Q: The target is a carrier domain-containing protein from Bacteroidota, with this sequence: METETVTEKSLRRNLYRVLRKTGVTRDNICLTASFYEDLNFDNIDWTIFIHYLERIFNIRIKDEELNSFSNVNDTLLYLRGELVYSSN

The starting antibody Fv is: VH: QVQLVQSGAEVKKPGASVKVSCKASGYTFTRSAINWVRQATGQGLEWMGWMIPLIGYTGYAQKFQGRVTMTRNTSISTAYMELSSLRSEDTAVYYCARLTSRRSGRYINTLDVWGQGTTVTVSS VL: QSVLTQPPSVSAAPGQKVTISCSGSSSNIGVNKFYWYQQLPGTAPKLLIYSNNKRPSGIPDRFSGSKSGTSATLGITGLQTGDEADYYCGTQGGPFSLHVVFGGGTKLTVL

Folding the sequences together gives this model.
Amino acid sequence: METETVTEKSLRRNLYRVLRKTGVTRDNICLTASFYEDLNFDNIDWTIFIHYLERIFNIRIKDEELNSFSNVNDTLLYLRGELVYSSN
Amino acid sequence: QVQLVQSGAEVKKPGASVKVSCKASGYTFTRSAINWVRQATGQGLEWMGWMIPLIGYTGYAQKFQGRVTMTRNTSISTAYMELSSLRSEDTAVYYCARLTSRRSGRYINTLDVWGQGTTVTVSS
Amino acid sequence: QSVLTQPPSVSAAPGQKVTISCSGSSSNIGVNKFYWYQQLPGTAPKLLIYSNNKRPSGIPDRFSGSKSGTSATLGITGLQTGDEADYYCGTQGGPFSLHVVFGGGTKLTVL
Repeated sequence: METETVTEKSLRRNLYRVLRKTGVTRDNICLTASFYEDLNFDNIDWTIFIHYLERIFNIRIKDEELNSFSNVNDTLLYLRGELVYSSN
Repeated sequence: QVQLVQSGAEVKKPGASVKVSCKASGYTFTRSAINWVRQATGQGLEWMGWMIPLIGYTGYAQKFQGRVTMTRNTSISTAYMELSSLRSEDTAVYYCARLTSRRSGRYINTLDVWGQGTTVTVSS
Repeated sequence: QSVLTQPPSVSAAPGQKVTISCSGSSSNIGVNKFYWYQQLPGTAPKLLIYSNNKRPSGIPDRFSGSKSGTSATLGITGLQTGDEADYYCGTQGGPFSLHVVFGGGTKLTVL
């Protein structure tokens, strides 16, 4: 990508909205932030995050896919893949 | 100041259902989890499940899967536990308890505040 | 599956020391943190020890906790008649789980 598309900006905005709904402050959110080390998620935070992620993006995330989510960018990349699939 | 106050005692017949309430005060109800634990007379504590008020998600002990439903009404900071198809073995004191949540990820299943208990008696 | 074993009862005289054991048998218990609850007669349980050995505010230092491998120990020194209660250990039911596992409980009698 030479520039971030309107669709990609919308995904990032909504993902950051999800993160704020879990109680993460705006200043702590960046693509490289890890959920457990940088954002201090516990298992309650994680459960809340996945719930909002599925609801806002209208997707179902399989348990085996969750292991690949270590930071915000991993989640964004997953959402991009799901959006391409869903539009077909 | 943090407090969980439960509904009063219930007497039920076998086959009926019971719904126990647990009203929270002194903290932000949606920011932690509510657990339900029961105790038959002279017996130990038996964990039934957890519910996260913010999202309504639950995790039930296998023994109660299919018979228990845990819900909430966030506008009145109240959690509910409903147990169906009651049997005499369900006679117990039912407690709600708050699971402490910290951003450090340090509190795993630590129940720091408990309700006073609700006695449910199942008899013919 | 509950896998936490406690002795059913222990007793000691006022002023003495007692320990209450909590033995796990699950392969993953060694990584879990243990907590302890005190249940006085006719009352709800109260958190006594968390994170293996930490005391909540208001719990006197004569109550102590420790962990060794898959086992945990509650220690009570300077026993008082008001310590007569049931004591429960607890831990996490598995990795990434919010499930709770309780021990069977130990009745402490102060003679």

A: All structures and binding outcomes here are computational estimates, and none has been measured.

Q: With each chain numbered sequentially, what does heavy chain (HC) S104R + light chain (LC) F96I do?

A: HC Ser104, in CDR-H3, has no steady target contact, and LC Phe96, in CDR-L3, only grazes the target's Asn43. The variant ranks about the same, so the start remains the running best. Arg104 brushes target Asn40, while Ile96 rests against target Trp46 and Leu66, contacts that bring no apparent net benefit.

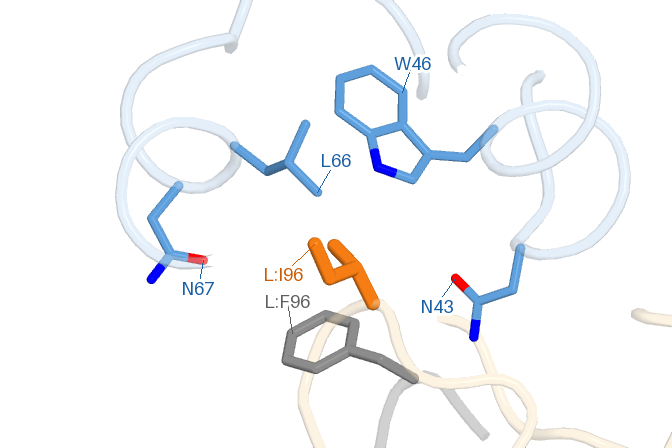
LC F96I is shown with the old side chain gray, the new one orange, and target Asn43, Trp46, Leu66 and Asn67 blue. Only one of the repeated predictions is pictured each time, with dashes for its possible hydrogen bonds; the text follows the consensus of the predictions, so the two can differ.

Q: What about HC R103H?

A: Arg103, in CDR-H3, hydrogen bonds to the backbone of target Thr22 and lies against Gly23. This mutation is predicted to strengthen binding and gives a new running best. His103 hydrogen bonds to target Asp45. Elsewhere, HC Arg31 takes over the Thr22 backbone, HC Trp50 meets target Thr47, and HC Ile108 meets target Asp42, so the gain may reflect a wider resettling of the interface.

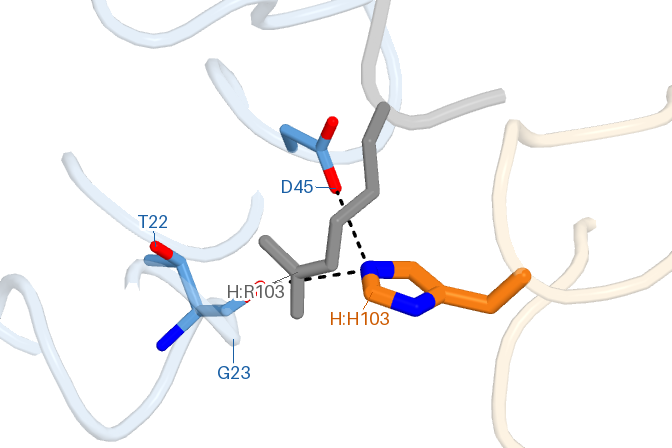
HC R103H is shown with target Thr22, Gly23 and Asp45, the old binder laid onto the new pose.

Q: How does HC I55T fare?

A: Ile55, in CDR-H2, sits against target Ile48, His51 and Tyr52. The variant ranks worse than the running best. Thr55 keeps His51 and Tyr52 but loses Ile48, and LC Ser97 loses its backbone hydrogen bond to target Asn43. Despite some new packing elsewhere, a smaller, polar side chain probably covers this largely hydrophobic helix face less well.

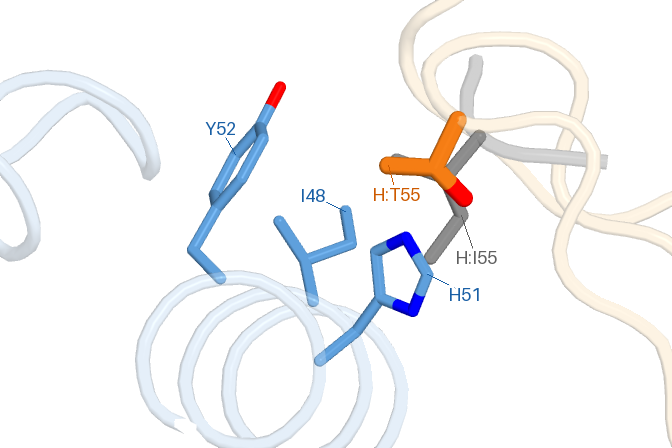
HC I55T is shown beside target Ile48, His51 and Tyr52.

Q: And HC S101F?

A: Ser101, in CDR-H3, lies against target Ile44. With phenylalanine there, the design is expected to be a much weaker binder. It has no reliably predicted placement, so new contacts cannot be described. The ring may be too large for the space.

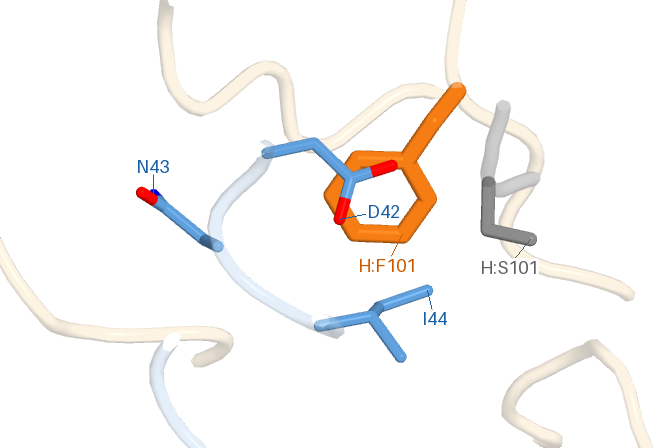
HC S101F is shown with target Asp42, Asn43 and Ile44, the variant laid onto the earlier design's pose.

Q: What happens with HC S101M?

A: This replaces the same serine beside target Ile44, and it ranks far worse. Again the binding geometry is uncertain. Methionine is flexible, so the difficulty plausibly extends beyond rigid rings to added bulk in general.

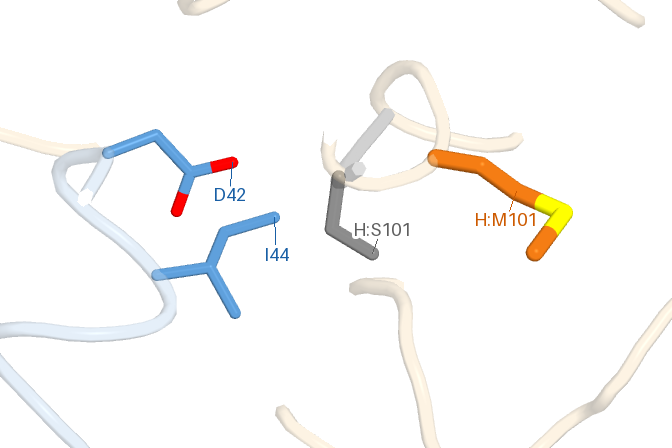
HC S101M is shown near target Asp42 and Ile44.

Q: What does HC I55L + S101K do?

A: In the running best, Ile55 contacts target Ile48, His51 and Tyr52, and Ser101 contacts target Ile44. Together the mutations are predicted to weaken binding. No trustworthy arrangement of the complex emerges. A long lysine could crowd position 101, but its effect cannot be separated from that of leucine's different branching.

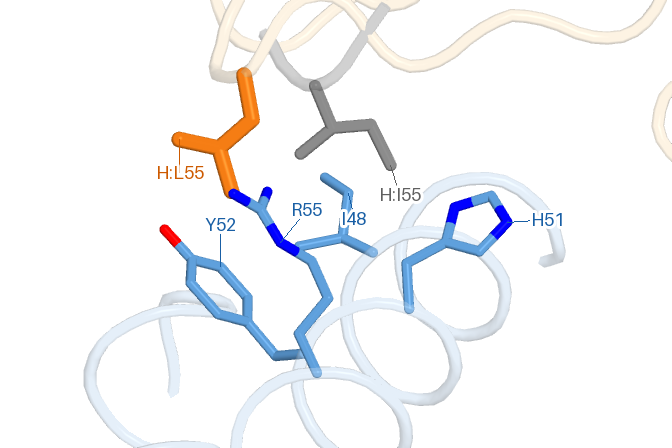
HC I55L is shown with target Ile48, His51, Tyr52 and Arg55.

Q: How about HC I55Q?

A: Glutamine replaces the isoleucine covering target Ile48, His51 and Tyr52, and the expected result is a weaker binder. Its placement is too uncertain to assign contacts. Taken with threonine, it suggests that this patch prefers a nonpolar partner.

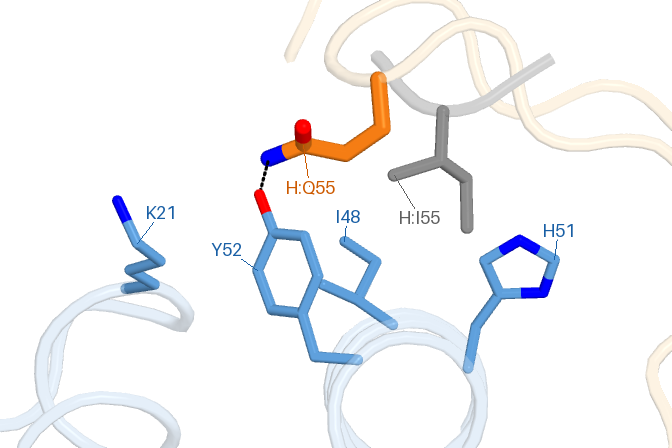
HC I55Q is shown alongside target Lys21, Ile48, His51 and Tyr52.

Q: What comes of HC Y57R?

A: Tyr57, in CDR-H2, leans on target Thr47 in the running best. The variant ranks better, so Y57R is carried forward with R103H. Arg57 forms a salt bridge with target Glu54, although HC Ile108 loses contact with target Asp42. The likely advantage is a long, positive side chain that reaches an acid farther along the helix.

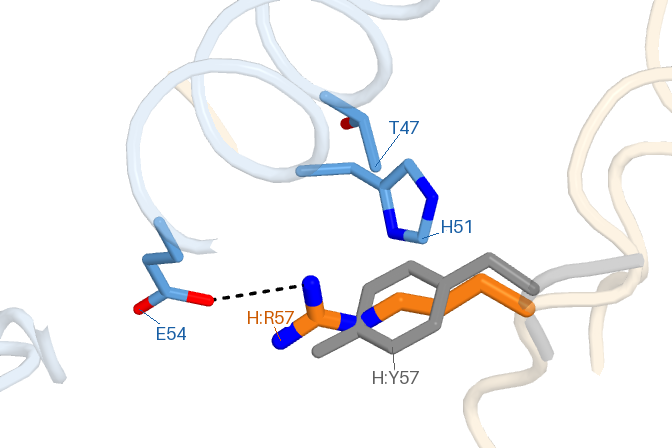
HC Y57R is shown with target Thr47, His51 and Glu54.

Q: And HC S101A?

A: Ser101 now makes only light contact with target Asp42 and Ile44. Alanine is predicted to weaken binding. It retains just a glancing contact with Asp42. Since alanine is smaller, bulk cannot explain every loss here; serine may offer a useful combination of small size and a polar hydroxyl.

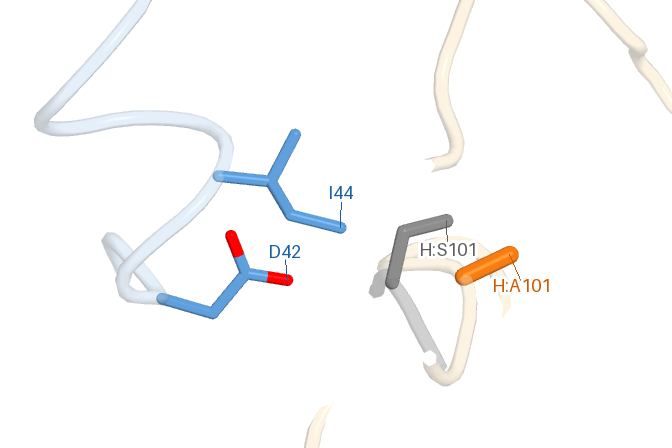
HC S101A is shown beside target Asp42 and Ile44.

Q: How does HC L99K + LC L98I compare?

A: HC Leu99, in CDR-H3, presses on target Ile44, and LC Leu98, in CDR-L3, contacts target Asn43, Ile44 and Thr47. The pair ranks far worse than the running best. Both new residues still reach Ile44, and HC His103 gains a hydrogen bond to the target's Thr22 backbone, but Ile98 loses Thr47. Placing a charge against hydrophobic Ile44 could be costly, as could the lost packing; neither mutation is isolated.

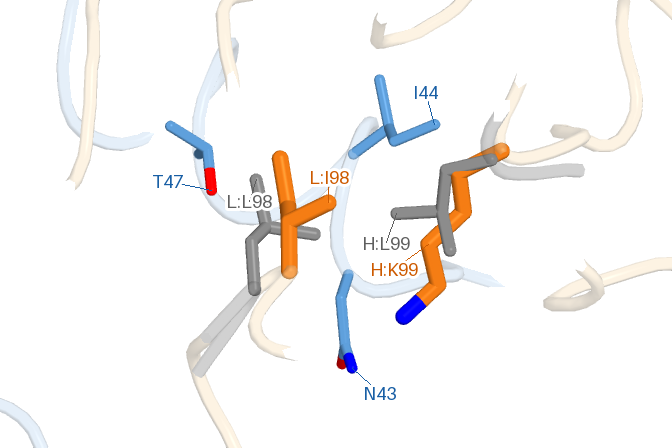
HC L99K + LC L98I is shown with target Asn43, Ile44 and Thr47.

Q: What about LC F96Y?

A: Phe96 now rests against target Tyr36 and Trp46. Predicted binding is essentially unchanged, and the running best stays. Tyr96 keeps Tyr36 but not Trp46, which suggests that this position tolerates some variation in packing.

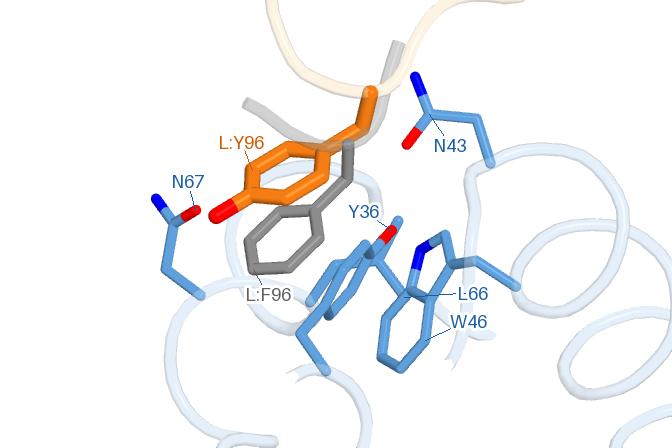
LC F96Y is shown among target Tyr36, Asn43, Trp46, Leu66 and Asn67.

Q: What does HC H103R + LC F96R do?

A: HC His103 has no steady target contact in the current model, while LC Phe96 contacts target Tyr36 and Trp46. This variant is expected to be a stronger binder and becomes the running best. The restored Arg103 forms a salt bridge with target Asp45, as HC Arg102 loses its own to that residue. Arg96 keeps both aromatic contacts and adds a hydrogen bond to the backbone of target Phe69.

Arginine may suit LC 96 because its stem can pack while its tip donates hydrogen bonds, but neither mutation can take sole credit. Since histidine ranks better at HC 103 in the starting design, the preference there may depend on its surroundings.

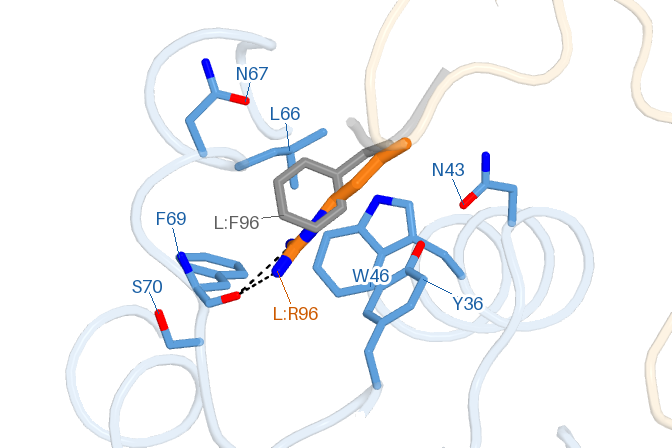
LC F96R is shown with target Tyr36, Asn43, Trp46, Leu66, Asn67, Phe69 and Ser70.

Q: How does HC R57F fare?

A: Arg57 holds the salt bridge to target Glu54. The mutation is predicted to weaken binding greatly. Phe57 only skims target Thr47 and His51, and a new hydrogen bond from LC Arg96 to the target's Leu66 backbone does not compensate. With both tyrosine and phenylalanine ranking below arginine, charge pairing is probably what matters here.

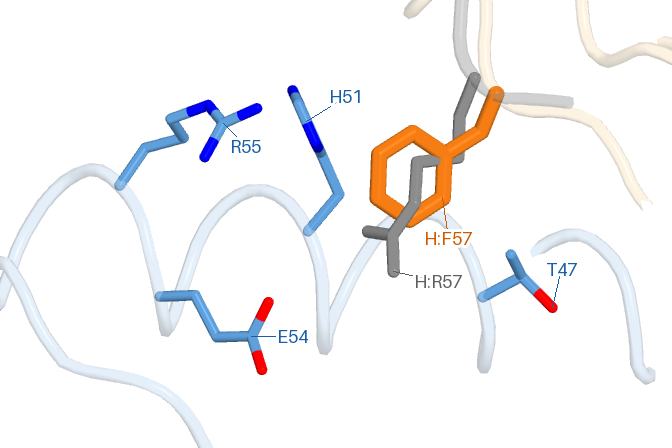
HC R57F is shown near target Thr47, His51, Glu54 and Arg55.

Q: And HC T100D?

A: Thr100, in CDR-H3, lightly touches target Asp42 and Ile44. The variant ranks about level with the running best and is not kept. Asp100 grazes Ile44. HC Arg31 gains a salt bridge to target Asp45 and HC Arg102 a hydrogen bond to the target's Phe41 backbone, while HC Ser101 loses its packing against Ile44. These shifts may cancel out.

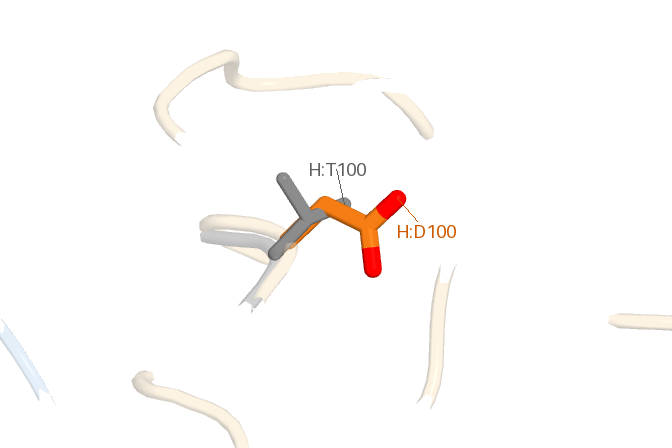
HC T100D is shown with no target residue close enough to be drawn.

Q: What happens with HC S32Y?

A: Ser32, in CDR-H1, just brushes target Ile44. Tyrosine there ranks worse. It contacts Ile44 no more firmly, while HC Ser101 loses its packing on that residue and LC Pro95 loses its backbone hydrogen bond to target Asn43. The larger ring may disturb neighboring loops.

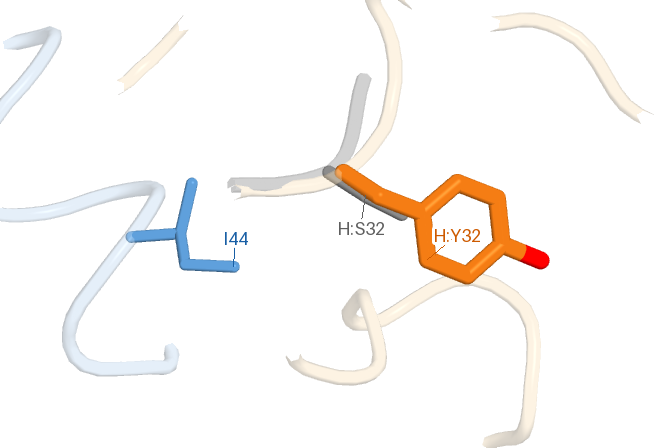
HC S32Y is shown beside target Ile44.

Q: Which design is best overall?

A: It is the variant produced by HC H103R + LC F96R: VH: QVQLVQSGAEVKKPGASVKVSCKASGYTFTRSAINWVRQATGQGLEWMGWMIPLIGRTGYAQKFQGRVTMTRNTSISTAYMELSSLRSEDTAVYYCARLTSRRSGRYINTLDVWGQGTTVTVSS VL: QSVLTQPPSVSAAPGQKVTISCSGSSSNIGVNKFYWYQQLPGTAPKLLIYSNNKRPSGIPDRFSGSKSGTSATLGITGLQTGDEADYYCGTQGGPRSLHVVFGGGTKLTVL

With HC 103 back to arginine, it differs from the start only by HC Y57R + LC F96R. It ranks far better than the start, and its interface is predicted with moderate confidence.

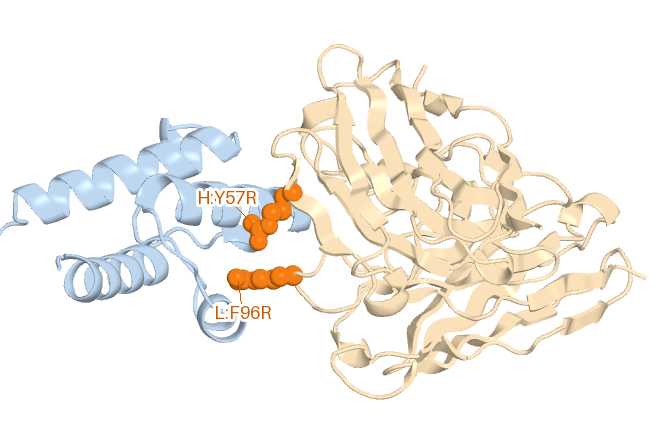
The whole final complex is shown with the target pale blue, the binder pale orange, and side chains that differ from the start as orange spheres.

Q: What does this target want from a binder?

A: The predictions favor a nonpolar center flanked by arginines. HC Ala33, Leu99 and Ser101 and LC Leu98 surround target Ile44, while HC Trp50, Ile52, Leu54 and Ile55 cover the helical patch of target Thr47, Ile48, His51 and Tyr52. The backbones of LC Pro95 and Ser97 hydrogen bond to target Asn43.

Around that center, HC Arg57 pairs with target Glu54, the best-supported gain. HC Arg103 pairs with target Asp45, and the HC Arg102 backbone bonds to target Asp42. LC 96 accepts several side chains, with arginine offering both packing against target Tyr36 and Trp46 and a hydrogen bond to the Phe69 backbone.

The predictions also favor keeping serine at HC 101 and isoleucine at HC 55. They disfavor bulk or loss of the hydroxyl at HC 101, polar replacements at HC 55, aromatic rings at HC 57, tyrosine at HC 32, and the combination HC L99K + LC L98I.